The binder covers an acidic face of a DUF6292 domain-containing protein from Pseudonocardiaceae, where aromatic and small nonpolar side chains on neighbouring strands are bordered by glutamates and an aspartate. Nothing here has been assayed: structures and binding outcomes alike are model predictions.

Target: MPVTEHADGPTDDDVWHELAEHGLHHYIAQTANAMGAGPEAAWSEWADAPTAYIALESRLPDHPDRDAALIWAAEQGWAVAVETGCGEDLLITASLGGDVLPPPATVAAFVRAVMTGRHTDTRVPPSTAVSADLTRRLIDWAEPEPTLDNRTG

Starting binder: NIMREKFEKKAKETEEKIKKDAKSEDIWDRLFEVFKKGEDPNYDNPTYLIRKLVRILADLKKEQ

The 64-residue minibinder lays its third helix across target Ala41, Trp43 and Tyr53, while the preceding loop meets target Gly87 and Glu88. Each variant adds mutations to the template, the best binder so far.

Would R51Y with L57S, both in the third helix, tighten or loosen the grip on the target?

Result: Loosen it, the model predicts. Binder Arg51 forms a salt bridge with target Glu83, hydrogen-bonds to the Glu88 backbone and lies against Tyr53 and Leu90, while binder Leu57 touches target Glu40. The variant has no reliable docking position. Tyrosine lacks arginine's charge, a plausible cause, though neither mutation is tested alone.

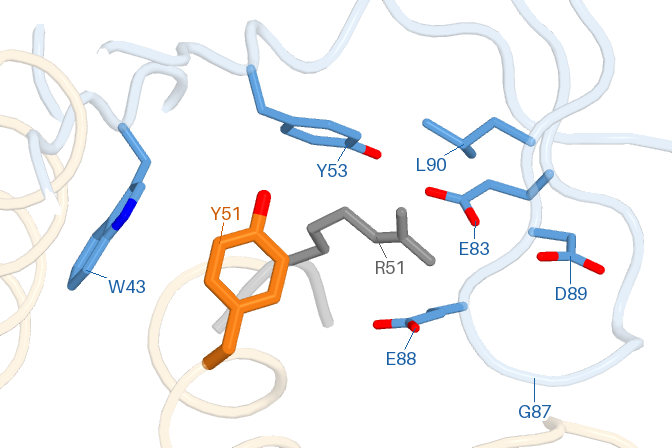
R51Y is overlaid on the template's pose near target Tyr53, Glu83 and Glu88, with the old side chain gray, the new orange and target residues blue. Dashes in these pictures mark polar contacts in a single prediction; some don't hold up in repeat predictions, and the text doesn't count them.

Claim: a variant with T47Q, R51Y and L57S binds about as well as the template. True or false?

Result: False; it is predicted to bind worse. Binder Thr47, early in the third helix, only grazes target Glu88. Glutamine reaches farther, but the binding mode remains uncertain, suggesting it cannot offset the other changes.

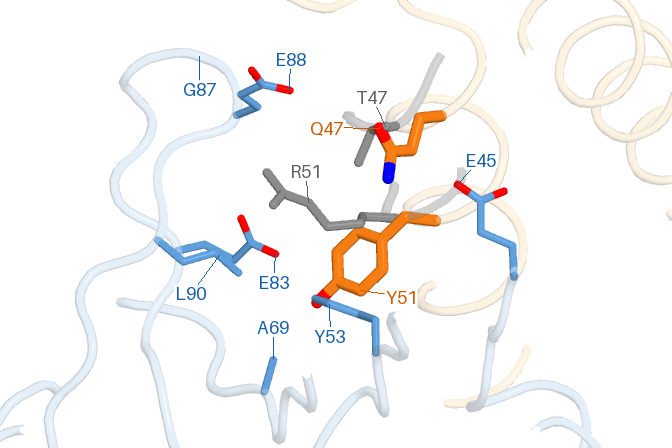
R51Y and T47Q are overlaid on the template's pose near target Glu45, Tyr53 and Glu83.

Suppose someone swaps in D21Y and V54T. Would that be an upgrade for binding?

Result: Yes, a large predicted upgrade, and this becomes the template. Binder Val54, in the third helix, rests on target Ala41 and Tyr53. Threonine, similar in size but bearing a hydroxyl, keeps those contacts and hydrogen-bonds to target Trp43. Binder position 21, in the first helix, has no lasting contact either way.

The binder also shifts: its Met3 reaches target Ala47 and its Lys6 meets target Glu45 and the Trp46 backbone, while its Asn45 loses a hydrogen bond to target Glu88. Thr54 is the more direct explanation, but Tyr21 may contribute.

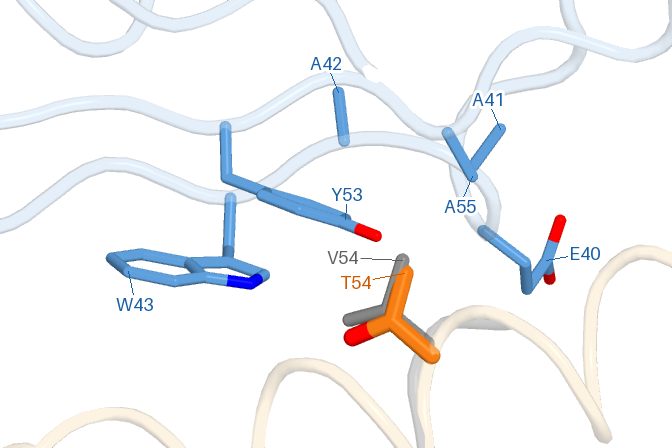
V54T is shown with target Ala41, Trp43 and Tyr53.

If I order the variant with N42Y, R51Y and K52R, should I expect better or worse binding?

Result: Worse; predicted binding drops sharply, with no dependable pose. Binder Asn42, in the loop, has no stable contact in this template, whereas binder Arg51 and Lys52 both pair with target Glu83. K52R preserves its charge, so suspicion falls again on losing Arg51.

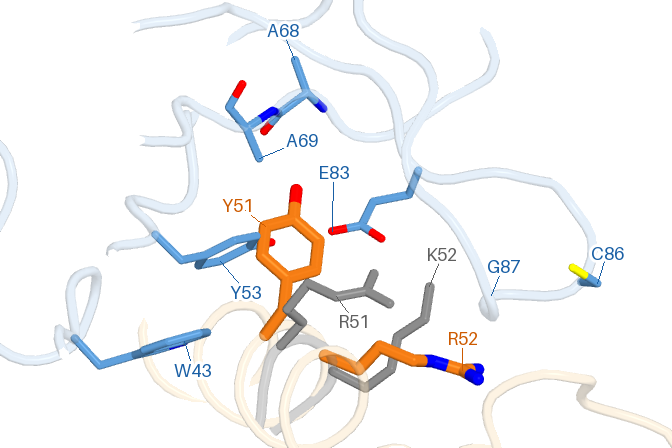
R51Y and K52R are overlaid on the template's pose near target Tyr53 and Glu83.

How would you evaluate Y43H with T54Y against the template?

Result: It probably underperforms by a wide margin. Binder Tyr43 leans from the loop onto target Glu88, and binder Thr54 nestles among target Ala41, Trp43 and Tyr53. The model cannot place the variant with confidence. A tyrosine ring may crowd threonine's niche, and histidine shortens the loop's reach.

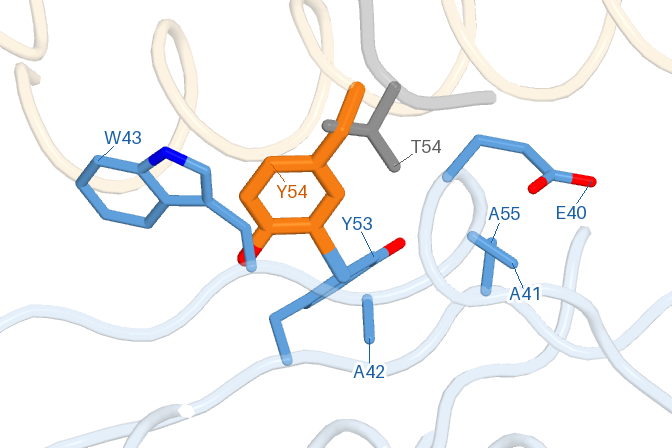
T54Y is shown with target Ala41, Trp43 and Tyr53.

Relative to the template, is a variant with T47Q, K52R and L57S a tighter or looser binder?

Result: Much tighter, by prediction, and it takes over as the template. Binder Thr47 lies against target Trp43; the longer Gln47 instead donates a hydrogen bond to target Glu45. Binder Arg52 gives up lysine's salt bridge to target Glu83, and binder Ser57 still touches target Glu40.

The pose moves again, bringing binder Met3 to target Glu45 and binder Lys6 to target Trp43, while binder Tyr43 gains a hydrogen bond to target Glu88. Credit cannot be divided, but T47Q and L57S are evidently acceptable here, which strengthens the case against R51Y in the earlier variants.

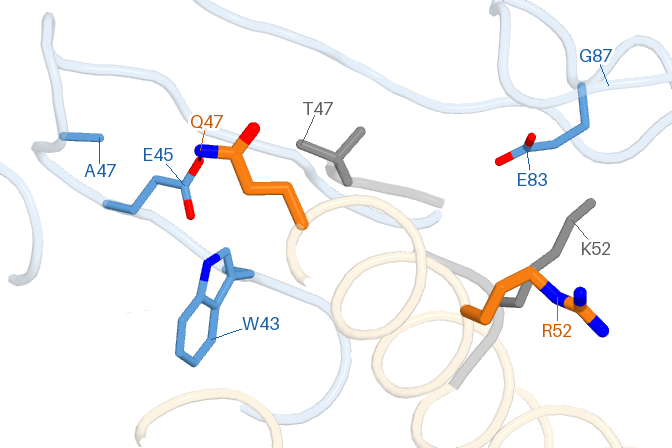
T47Q and K52R are shown with target Trp43, Glu45 and Glu83.

Would N45H, R55W and S57Y tighten or loosen the grip?

Result: Loosen it greatly, in the model, which finds no convincing pose. In this template binder Asn45 again hydrogen-bonds to target Glu88. Binder Arg55, in the third helix, pairs with target Asp67 and hydrogen-bonds to the backbone of Leu56 and Ala68. Tryptophan is unlikely to reproduce that network, and tyrosine adds bulk beside target Glu40.

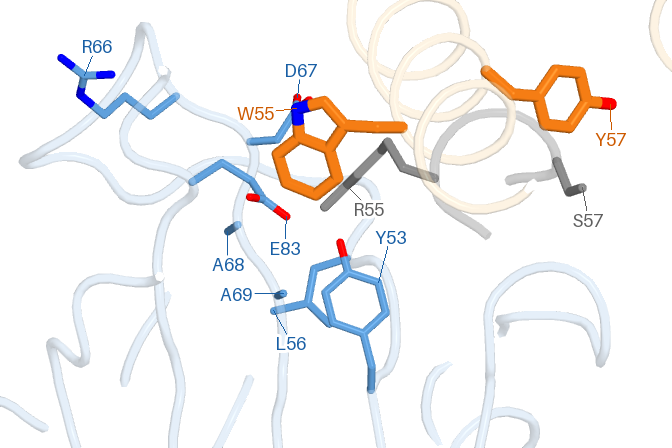
R55W and S57Y are overlaid on the template's pose near target Leu56, Asp67 and Ala68.

Claim: a variant with N45H, Q47G and S57P binds about as well as the template. True or false?

Result: False; predicted binding is far worse, and its placement is unresolved. The mutations replace the binder's hydrogen-bond donors to target Glu88 and Glu45, and its serine beside target Glu40. Glycine and proline also tend to destabilize helices, so the third helix itself may suffer.

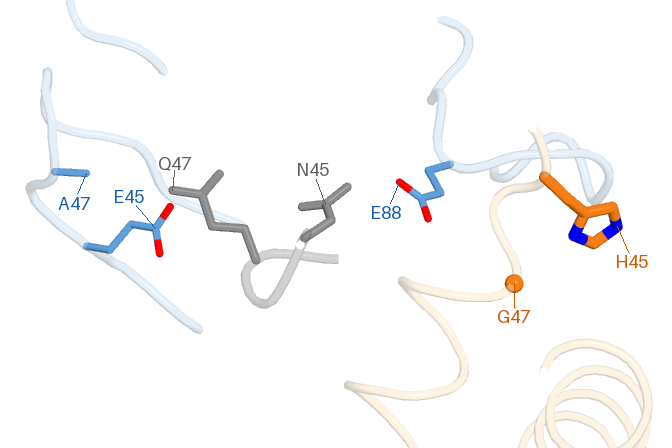
N45H and Q47G are overlaid on the template's pose near target Glu45 and Glu88.

Suppose someone swaps in R55Q and A58K. Would that be an upgrade?

Result: No, a steep predicted downgrade, without a trustworthy pose. Glutamine can hydrogen-bond but cannot replace binder Arg55's salt bridge to target Asp67. Binder Ala58 sits close against target Ala41, where lysine may not fit. Moving a positive charge along the helix apparently does not preserve its value.

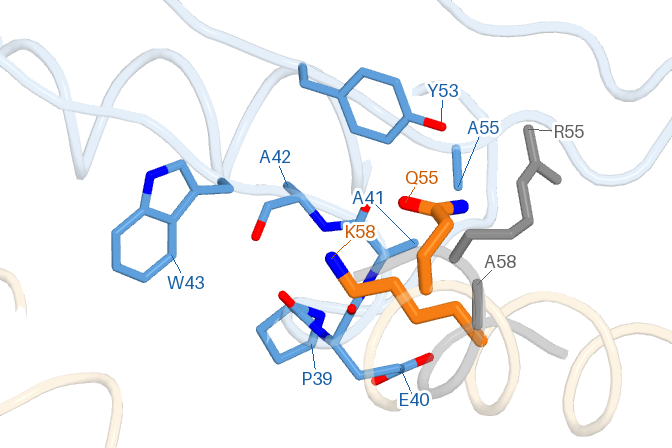
R55Q and A58K are overlaid on the template's pose near target Ala41, Tyr53 and Ala55.

If I order the variant with R51Q and T54V, should I expect better or worse binding?

Result: Much worse, says the model, and no clear binding mode emerges. Binder Thr54 now rests on target Ala41, Ala42 and Tyr53, without its earlier hydrogen bond to Trp43. Valine docked here in the starting binder, so losing binder Arg51's charge beside target Glu83 seems the likelier cause, though both mutations could matter.

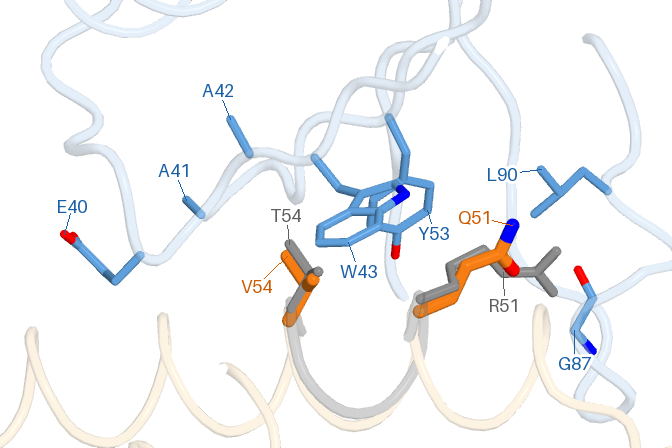
T54V and R51Q are shown with target Ala41, Trp43, Tyr53 and Leu90.

How would you evaluate Y48N, I50V and K62R, all in the third helix, against the template?

Result: It probably underperforms badly. Yet binder Asn48 adds hydrogen bonds to target Glu88, where Tyr48 merely rests; binder Val50 still touches target Trp43; and binder Arg62 keeps the salt bridge to target Glu57. The pose shifts, costing binder Tyr43 its hydrogen bond to target Glu88 and separating binder Lys6 from target Trp43. Smaller side chains may pack less well, but the contacts do not fully explain the drop.

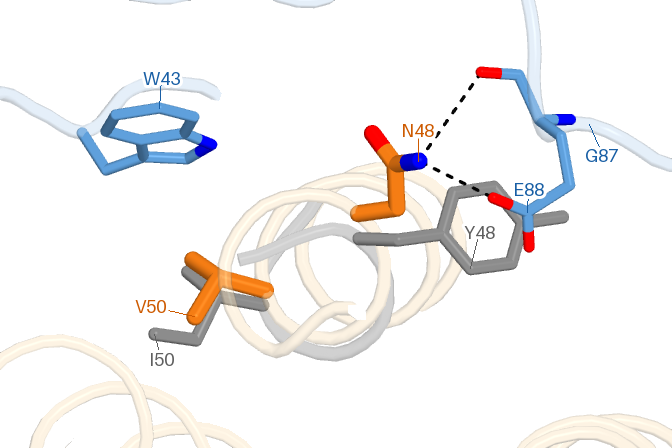
Y48N and I50V are shown with target Trp43, Gly87 and Glu88.

Relative to the template, is a variant with Y43N and R55L tighter or looser?

Result: Far looser, as modelled, with no settled position on the target. Asparagine may be too short to replace binder Tyr43's hydrogen bond to target Glu88. Leucine offers none of binder Arg55's polar links to target Asp67 and the nearby backbone.

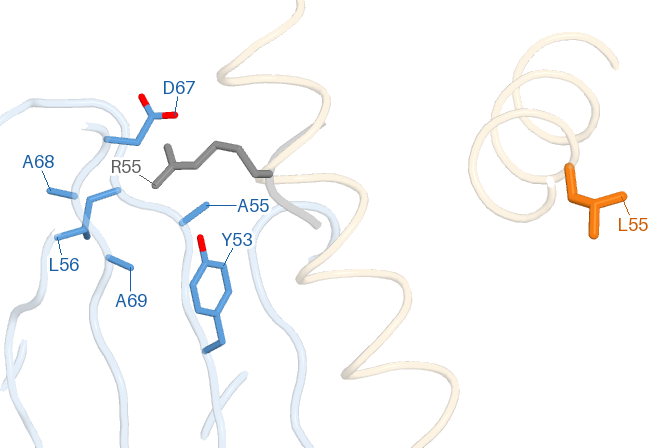
R55L is overlaid on the template's pose near target Leu56, Asp67 and Ala68.

Would S57N with A58I tighten or loosen the grip?

Result: Loosen it considerably, the model predicts. Binder Asn57 only brushes target Glu40, while binder Ile58 extends beyond target Ala41 to Ala55 and Glu57. Binder Lys61 gains a salt bridge to target Glu40, but binder Thr54 loses touch with target Ala42, and binder Lys62 no longer lies against target Glu57. Isoleucine may wedge the helix away despite touching more residues.

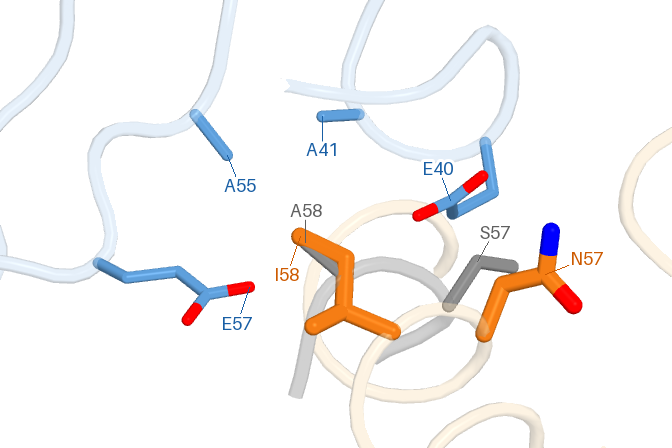
A58I and S57N are shown with target Glu40, Ala41, Ala55 and Glu57.

Claim: a variant with K6Y and Y43L binds about as well as the template. True or false?

Result: False; it is expected to bind far worse. Binder Lys6, in the first helix, pairs with target Glu21 and lies on Trp43, while binder Tyr43 hydrogen-bonds to target Glu88. Neither replacement holds a contact, plausibly because the charge and hydroxyl are gone. Binder Lys17 picks up target Trp43 and Glu45, apparently without compensating.

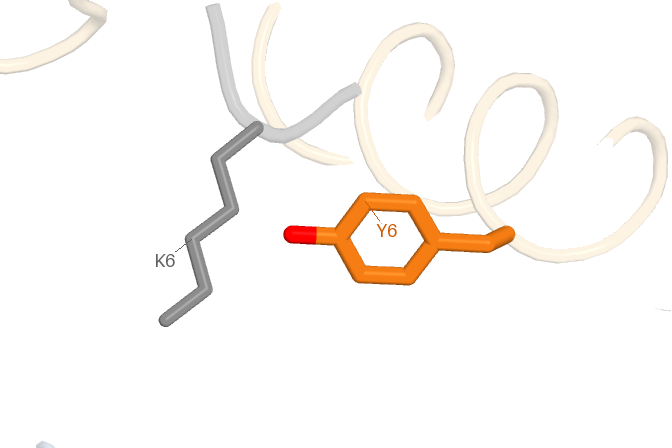
K6Y is shown with the old binder overlaid on the new pose and no target residue near enough to draw.

Suppose someone swaps in Y43K, Q47Y and R51K. Would that be an upgrade?

Result: No, a major predicted downgrade, with docking left uncertain. These mutations alter the binder's links to target Glu88, Glu45 and Glu83. Lysine keeps Arg51's charge but lacks the flat guanidinium group that can share hydrogen bonds among several partners. Shape may therefore matter, although the other mutations cloud that inference.

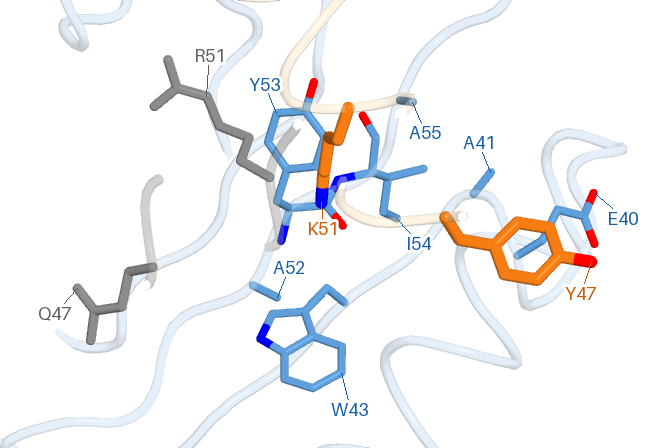
R51K and Q47Y are overlaid on the template's pose near target Trp43 and Tyr53.

If I order the variant with N45K, T54I and R55Y, should I expect better or worse binding?

Result: Worse; computed binding falls steeply, and no credible pose appears. Lysine could suit target Glu88, binder Asn45's partner. However, isoleucine enlarges binder position 54 against target Ala41 and Tyr53, and tyrosine removes binder Arg55's charge beside target Asp67.

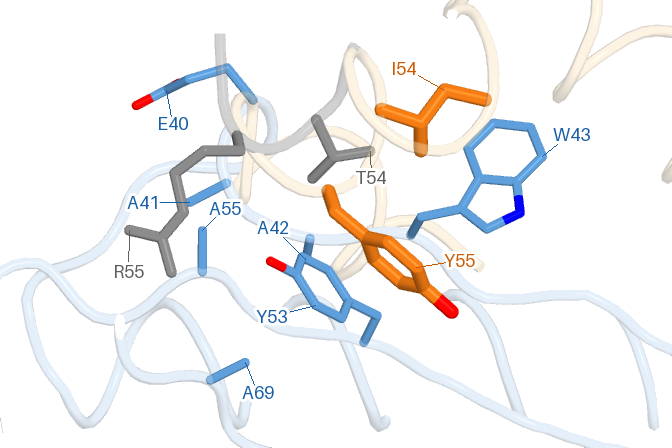
R55Y and T54I are overlaid on the template's pose near target Ala41, Tyr53 and Ala55.

The best design carries D21Y, T47Q, K52R, V54T and L57S. It is predicted to bind far better than the starting binder, with a confidently modelled interface.

Final binder: NIMREKFEKKAKETEEKIKKYAKSEDIWDRLFEVFKKGEDPNYDNPQYLIRRLTRISADLKKEQ

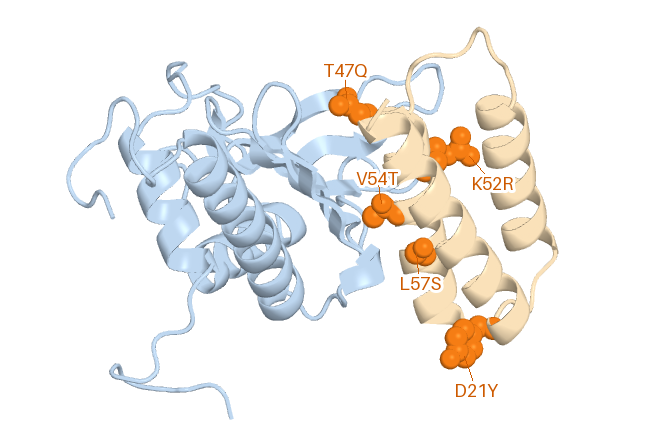
The final complex shows the target in pale blue, the binder in pale orange and side chains differing from the start as orange spheres.

The predictions favor a helix anchored by binder Arg51 and Arg55, which pair with target Glu83 and Asp67 and also bond to the target's backbone. Every variant replacing either fares worse, though always alongside other mutations. They also favor small side chains, binder Thr54 and Ala58, over target Ala41, with binder Ile50 against target Trp43 and binder Tyr48 against target Glu88.

Around that core, the model prefers hydrogen-bond donors and positive charges that reach the acidic rim: binder Tyr43 and Asn45 for target Glu88, binder Gln47 for target Glu45, binder Lys6 for target Glu21, and binder Lys62 for target Glu57. The predictions argue against losing either anchoring arginine, adding bulk at binder positions 54 and 58, or putting glycine and proline into the contact helix.